An arginine on a strand of the target marked this site, with a mixture of basic and hydrophobic side chains around it. The target was the transcriptional activator FeaR from Alphaproteobacteria, and the binder was a 94-residue helical minibinder. Nothing here was measured: all structures and outcomes were computed.

Target sequence: MSSRHTAKSPARHLGMQKLLRPKRFSTELLQSDRQFEFWRKVMSPLFDVTPALPADGGFRASWRGFDLGVVQVAEFKSEPMRFVRNRLNADLAAKNWCLTIVKQGAIESRVGETRVEVVPGTILINSLAGSFSGATSRIECINLLLNRDFFFDMEEDIDALLNVRLEGPAARILSDFVLSSEKLFTALTISETSLWIETFSHLLGAVLRQPRKRPAFAQIPRDRVSIVLNYIRENLHSPALGAQSICNALRMSRRQLYYLLAPYGGVARLITRKRLVAACRALARSEDCRLISTVAYSLGFSDHAVFCKQFREEFGFSPSDARESSICGYLPRMAKPSSLAQWWSNSVASP

Starting binder: GVEQALKFLTPENASEERLDKVEHHFEFTLDNLRKDKKNGIDVKQPVKDARSDIRAMIVRLREVKAENPQYADRIDEIIDNFYYLIDKLKELGK

Predicted structure:
Amino acid sequence: MSSRHTAKSPARHLGMQKLLRPKRFSTELLQSDRQFEFWRKVMSPLFDVTPALPADGGFRASWRGFDLGVVQVAEFKSEPMRFVRNRLNADLAAKNWCLTIVKQGAIESRVGETRVEVVPGTILINSLAGSFSGATSRIECINLLLNRDFFFDMEEDIDALLNVRLEGPAARILSDFVLSSEKLFTALTISETSLWIETFSHLLGAVLRQPRKRPAFAQIPRDRVSIVLNYIRENLHSPALGAQSICNALRMSRRQLYYLLAPYGGVARLITRKRLVAACRALARSEDCRLISTVAYSLGFSDHAVFCKQFREEFGFSPSDARESSICGYLPRMAKPSSLAQWWSNSVASP
Amino acid sequence: GVEQALKFLTPENASEERLDKVEHHFEFTLDNLRKDKKNGIDVKQPVKDARSDIRAMIVRLREVKAENPQYADRIDEIIDNFYYLIDKLKELGK
Repeated sequence: MSSRHTAKSPARHLGMQKLLRPKRFSTELLQSDRQFEFWRKVMSPLFDVTPALPADGGFRASWRGFDLGVVQVAEFKSEPMRFVRNRLNADLAAKNWCLTIVKQGAIESRVGETRVEVVPGTILINSLAGSFSGATSRIECINLLLNRDFFFDMEEDIDALLNVRLEGPAARILSDFVLSSEKLFTALTISETSLWIETFSHLLGAVLRQPRKRPAFAQIPRDRVSIVLNYIRENLHSPALGAQSICNALRMSRRQLYYLLAPYGGVARLITRKRLVAACRALARSEDCRLISTVAYSLGFSDHAVFCKQFREEFGFSPSDARESSICGYLPRMAKPSSLAQWWSNSVASP
Repeated sequence: GVEQALKFLTPENASEERLDKVEHHFEFTLDNLRKDKKNGIDVKQPVKDARSDIRAMIVRLREVKAENPQYADRIDEIIDNFYYLIDKLKELGK
């Protein structure tokens, strides 16, 4: 093949590439009387914010963000503020979970009648697909946006623990892992970033499975979308999974199913995307020695060539690239986002 | 108002962090003005002000470059991006 005279495989170069420089913002470049309104606009696609103390003398706030692909990490520092996430005024593309670790200060978070306070050494998870509100002291925290397709296997467990103060030894270990890592992200290659993400995922799993007293709201009834997503997760490996099997199993019409899943791009696209993300993650694991075709088959694909085409269309690299370079999911975006919402949308949006 | 941004970045205090914050600040400025225009707010004067502020910052960046050769390539990248932002702001103000 004439291409064999060219440079070495793109997969080796890809996995050794480092992440882009962090995206940074600070209000200190602005005159004091303009600092809060600039911050409000920067935050507005995700949250409606108000100062908790008079801000006419200034509002010091900053953030520093790293796009890891399936996880976005954002360090925040700010003066005391109140925040509201309303699903009606929210960017519908931003539906991921937001995991918060407090470095210094405290956050009060409210969902309905339930209030929690989160402090250093504890963890809070909220869903950007839902509504919540709260307030902070003078705060330093880290927010991690978790891609729902990548963390799909944990979705039920995460959703059962929204707006709960996660505490104890596992939560402390996860908190310390994230905090100790924040200065390392600029030095990580793409393949090393995948290792970090899998380590984070294992630690998160430990937090989610930790025994705890559960209040009555932990038995909150699931909505219809959640029931469908859970069925898809439990049957993802079955070649028979599709609109008809879902309708039969859950006793709903195809029209109802289409309506529920329209925001996800339809049922067939959603299933394929979940399978492709699971496949990418499996191929990146060094201990997974199965043939690429065997991995595809185990996830309900019936045609190896179709799998490879769909995989490349979804991720921009081949199944072989994912294995060779240990790439566990979506790569960081190369574009220069101009806003916090755009930065987070590049990472959280699933077509 | 560019005075606070000019105080923030000087030849004496230059760092990668400060250079990044200056660059990204003006990228956010463009995005905020795009949101304002989409919401029906007149942006003609704020666009003119932002373009003037960026031009002043280019002058400052050249001063910083002269005293900090270790950042010369990074500063050239920022200046190129700032000319791009000035053009995008001009389009927005029409």

The binder's second helix lay along the site, running from target Arg24 toward Phe38 and Ser339, with the first and fourth helices on its flanks.

## Mutant 1

With glycine 1 to glutamate and threonine 29 to leucine, the binder was expected to bind more tightly than the starting design. Glu1 grazed target Gln31, where glycine had made no lasting contact, while Leu29 gave up threonine's faint touch on target Phe38. Elsewhere, binder His24 and Phe28 gained packing on target Phe25 and Lys41, although other contacts lapsed. Neither new side chain clearly explained the gain. Both were carried forward.

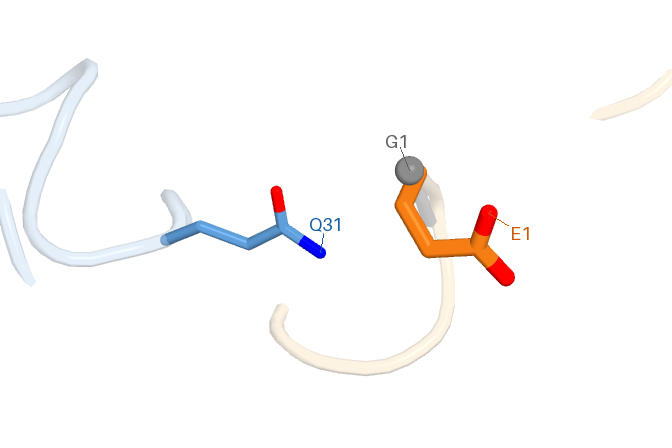
Glycine 1 to glutamate near target Gln31, with the old side chain gray, the new one orange and target residues blue. Each close-up shows one of several predicted models, with close polar atoms joined by dashes; only those that persist from model to model count as bonds in the text.

## Mutant 2

For alanine 5 to leucine and phenylalanine 8 to leucine, predicted binding fell far below the best design so far. Phe8 had rested on target Glu28 and Leu29, and Ala5 had brushed that same leucine. The mutant could not be placed reliably. Losing the ring or crowding position 5 may have spoiled the fit.

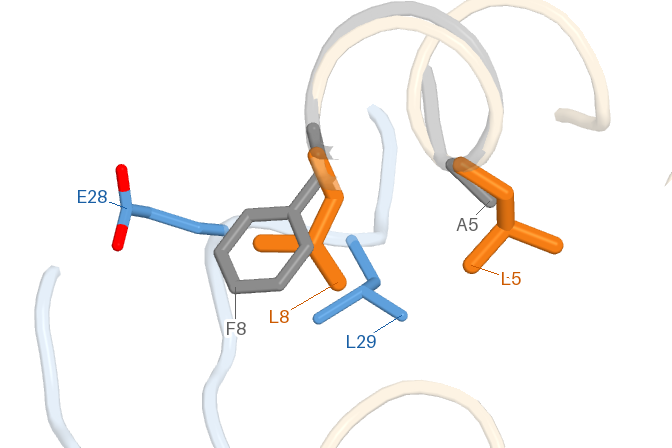
Alanine 5 to leucine and phenylalanine 8 to leucine, overlaid on the earlier pose beside target Glu28 and Leu29.

## Mutant 3

Aspartate 31 to glutamate and glutamate 77 to serine were evaluated together, and the prediction was strongly unfavorable. Asp31 had packed against target Ser339, whereas the longer glutamate only skimmed Ser338 and Ser339. Ser77 lost a marginal contact with target Arg21, along with a charge that complemented it. The packing gained in mutant 1 also disappeared.

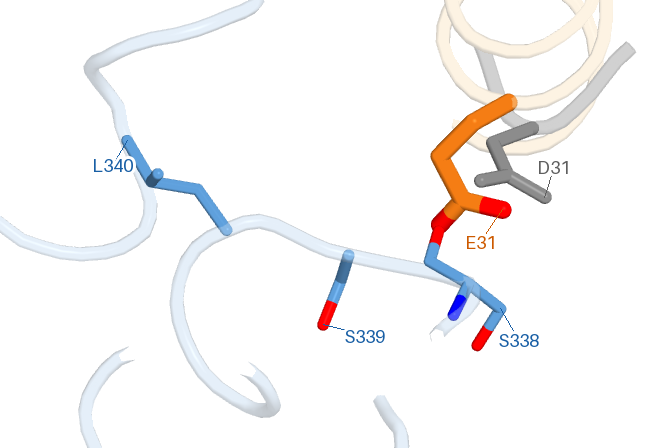
Aspartate 31 to glutamate beside target Ser338, Ser339 and Leu340.

## Mutant 4

With glutamate 17 to aspartate and glutamate 27 to serine in place, the modelled binder fared much worse. Glu17 had lain against target Arg24, and Glu27 had formed a salt bridge with target Lys23. No dependable pose emerged. Shortening one acid and removing the other plausibly weakened the hold on this basic strand.

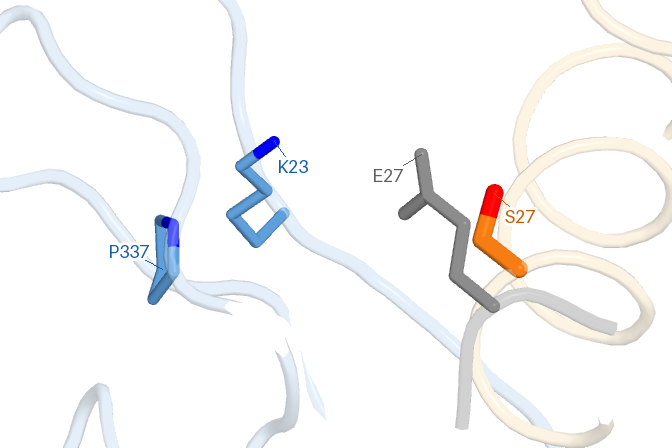
Glutamate 27 to serine, with target Lys23 and Pro337.

## Mutant 5

Glutamine 4 to arginine, paired with aspartate 31 to glutamate, hurt predicted binding badly. Arg4 kept glutamine's packing on target Leu29 and Leu30, reached Gln31 and hydrogen-bonded to the Leu30 backbone. Binder Glu31 moved from target Ser339 to Ala341. Its presence in another poor mutant made it the likelier cause, though it was not isolated.

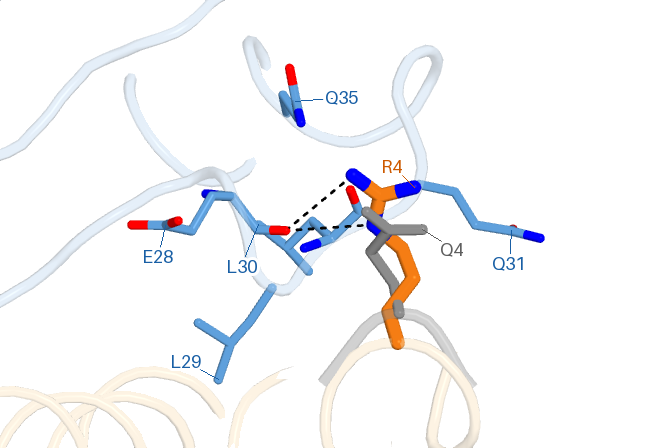
Glutamine 4 to arginine among target Glu28, Leu29, Leu30, Gln31 and Gln35.

## Mutant 6

Upon changing lysine 21 to serine and arginine 74 to leucine, the complex was predicted to form about as readily as before. Lys21 had packed on target Arg24 and Ser26, but serine made only glancing contact with Arg24 and Leu29. Leu74 packed on target Arg21 without arginine's charge repulsion, and binder Glu17 and Glu23 gained salt bridges. Gains and losses may have cancelled, and neither substitution was kept.

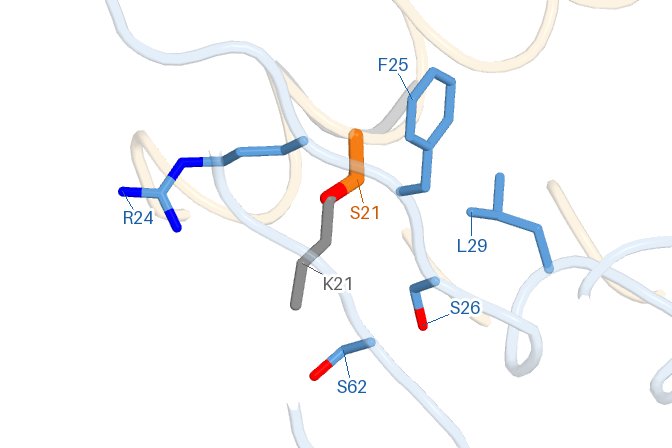
Lysine 21 to serine, with target Arg24, Phe25, Ser26, Leu29 and Ser62.

## Mutant 7

The mutant combining aspartate 31 to glutamate with asparagine 81 to lysine was expected to bind far less tightly. Glu31 retained the contact with target Ser339 and added a hydrogen bond to the Leu340 backbone, while position 81 had no stable target contact before or after. The contacts did not explain the drop, but glutamate at 31 was again involved.

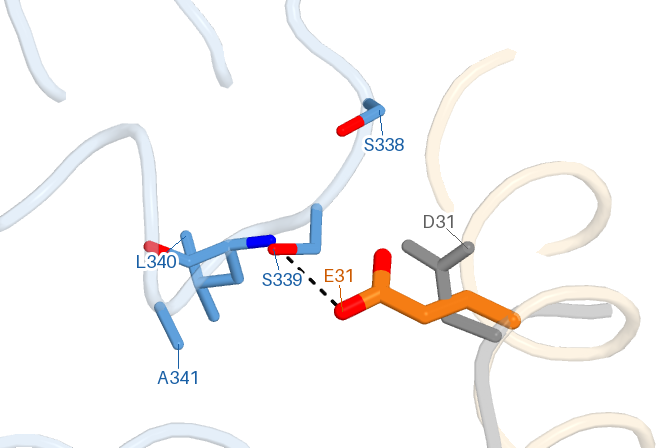
Aspartate 31 to glutamate, with target Ser338, Ser339, Leu340 and Ala341.

## Mutant 8

For aspartate 20 to glutamate and glutamate 27 to valine, computed binding went down sharply. Asp20 and Glu27 had formed salt bridges with target Arg24 and Lys23, respectively, and the mutant had no trustworthy placement. Valine could not pair with lysine, and the longer acid at 20 may have been badly positioned for the arginine.

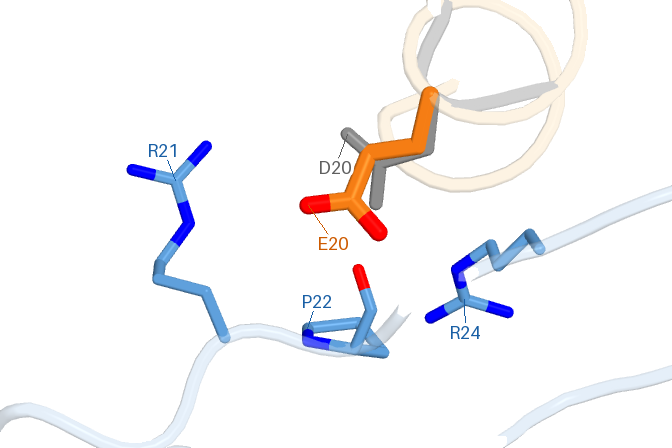
Aspartate 20 to glutamate, overlaid on the earlier pose near target Arg21, Pro22 and Arg24.

## Mutant 9

Lysine 21 to leucine and histidine 24 to asparagine were assessed as a pair, and the prediction was favorable. Leu21 kept lysine's packing on target Arg24 and Ser26 and added Phe25, while removing a positive charge beside the arginine. Asn24 preserved histidine's hydrogen bond to the target Arg24 backbone and its contact with Phe25, but packed on Arg24 in place of Lys23.

Binder Gln4 and Asp31 also gained hydrogen bonds to the target backbone, and Glu23 paired with target Lys336. A closer fit along the strand may have been responsible, though neither substitution could be credited alone. This became the best design so far.

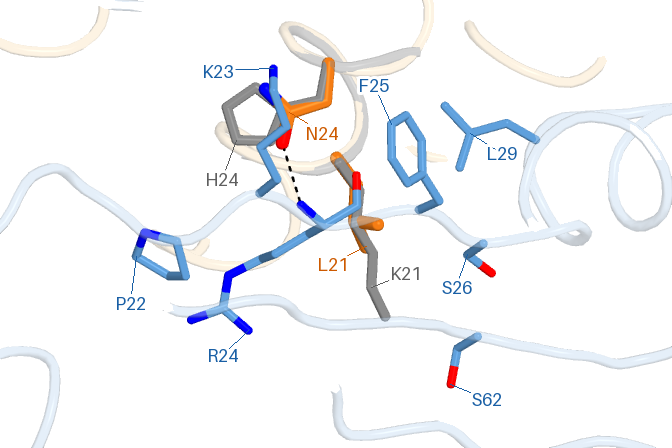
Lysine 21 to leucine and histidine 24 to asparagine along target Pro22 to Ser26, with Leu29 and Ser62.

## Mutant 10

With asparagine 24 to glutamate and histidine 25 to phenylalanine, the binder was modelled as binding much more weakly. Glu24 formed a salt bridge with target Lys23 but lost the backbone hydrogen bond and the packing on Arg24 and Phe25. Binder Phe25 kept histidine's contacts with target Leu29 and Leu30 but lost Phe38. The new charge pair apparently could not offset these losses.

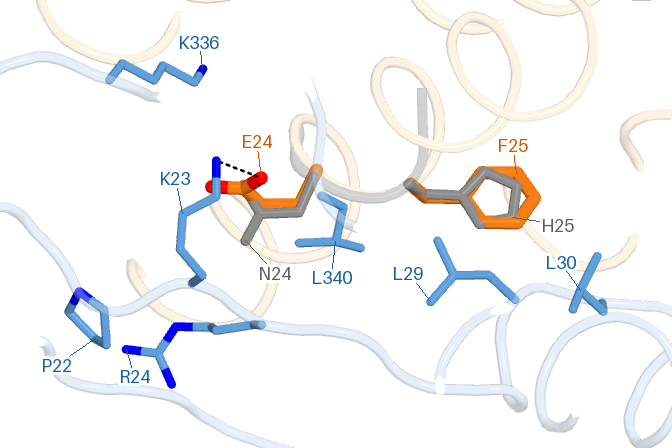
Asparagine 24 to glutamate and histidine 25 to phenylalanine, with target residues including Lys23, Arg24, Leu29 and Leu30.

## Mutant 11

Aspartate 20 to glutamate, together with histidine 25 to aspartate, was very damaging to predicted binding. Asp20 had paired with target Arg24, and His25 had nestled against target Leu29, Leu30 and Phe38. The mutant's position was uncertain. A carboxylate probably suited that hydrophobic patch poorly, although Glu20 may also have contributed.

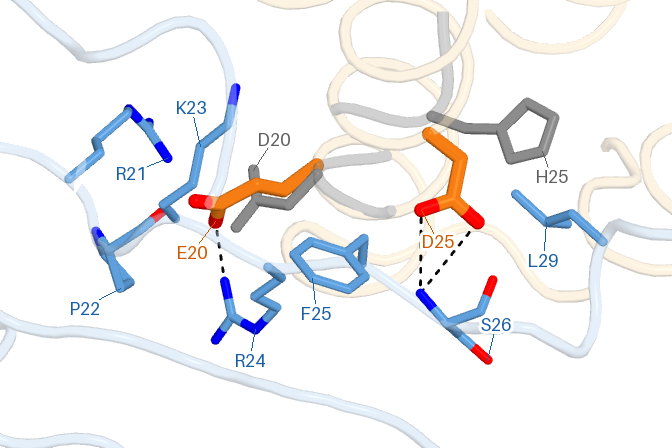
Aspartate 20 to glutamate and histidine 25 to aspartate, with target Arg21 to Ser26 and Leu29.

## Mutant 12

After leucine 21 to phenylalanine and arginine 74 to lysine, the modelled complex formed far less readily. Phe21 touched the same target residues as leucine, while Lys74 remained a like charge near target Arg21 and no longer packed on it. Binder Asn24 lost target Phe25, and Gln4 lost its backbone hydrogen bond, hinting that the bulkier ring had shifted the binder.

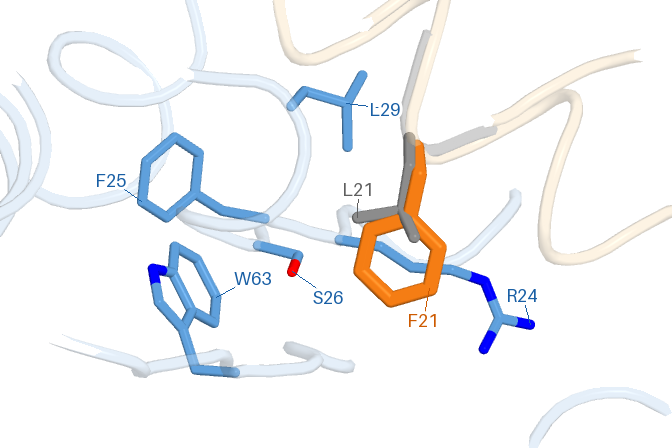
Leucine 21 to phenylalanine, with target Arg24, Phe25, Ser26, Leu29 and Trp63.

## Mutant 13

The mutant carrying aspartate 20 to glutamate and histidine 25 to glutamate was expected to bind much less tightly. It altered both the partner of target Arg24 and the ring against target Leu29, Leu30 and Phe38, and no convincing pose resulted. As in mutant 11, either the longer acid at 20 or the charge at 25 could have been responsible.

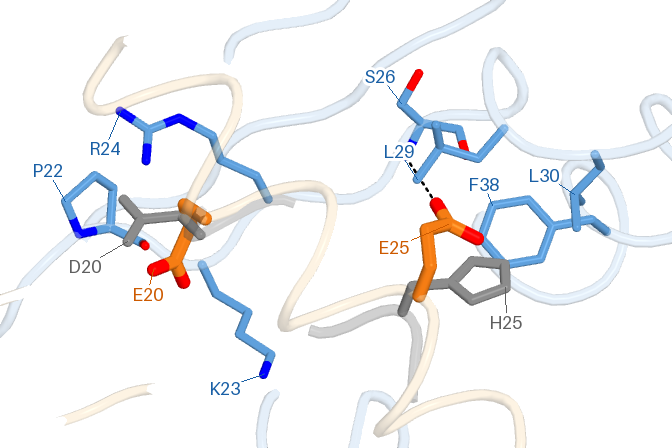
Aspartate 20 to glutamate and histidine 25 to glutamate, with target residues including Arg24, Leu29, Leu30 and Phe38.

## Mutant 14

For arginine 18 to lysine and aspartate 31 to valine, predicted binding stayed about level. Lys18 lost a faint contact with target Glu28, and Val31 gave up both the packing on target Ser339 and the hydrogen bond to the Leu340 backbone. Salt bridges to target Lys336 also lapsed. Aspartate's contacts thus seemed dispensable, suggesting that glutamate's length or charge placement had been the trouble earlier. Neither substitution was kept.

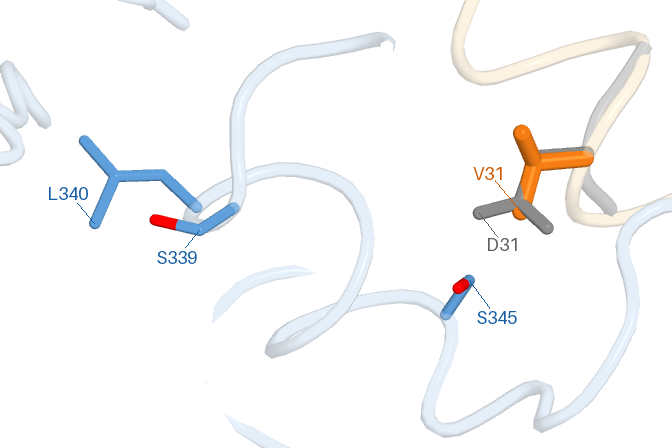
Aspartate 31 to valine, with target Ser339, Leu340 and Ser345.

## What the predictions favored

The best design overall was mutant 9, which combined Glu1, Leu21, Asn24 and Leu29. It was predicted to bind far better than the starting design, with a confidently modelled interface.

Final binder: EVEQALKFLTPENASEERLDLVENHFEFLLDNLRKDKKNGIDVKQPVKDARSDIRAMIVRLREVKAENPQYADRIDEIIDNFYYLIDKLKELGK

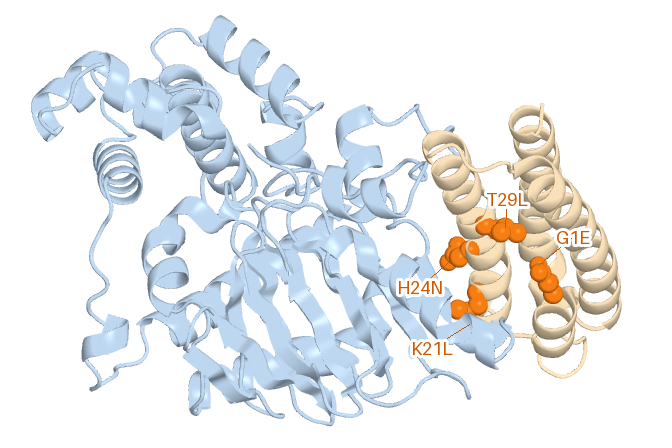
The final complex, with the target pale blue, the binder pale orange and side chains that differ from the start as orange spheres.

The predictions favored acids facing the target's basic residues: binder Glu17 and Asp20 at Arg24, Glu27 at Lys23 and Lys336, Glu23 at Lys336, and Glu77 at Arg21. Along the strand, they favored a medium-sized hydrophobic residue at binder position 21 and a neutral backbone hydrogen-bond partner at 24. Rings covered the hydrophobic surface, with binder Phe8 on target Leu29, His25 on Leu29, Leu30 and Phe38, and the unvaried Phe28 on Phe25, Phe38, Val42 and Leu340.

They argued against glutamate at binder positions 20, 24 or 31, losing the acid at 27, replacing Phe8 or His25, and an aromatic ring at 21. Because every mutant carried paired substitutions, each of these preferences remained an inference.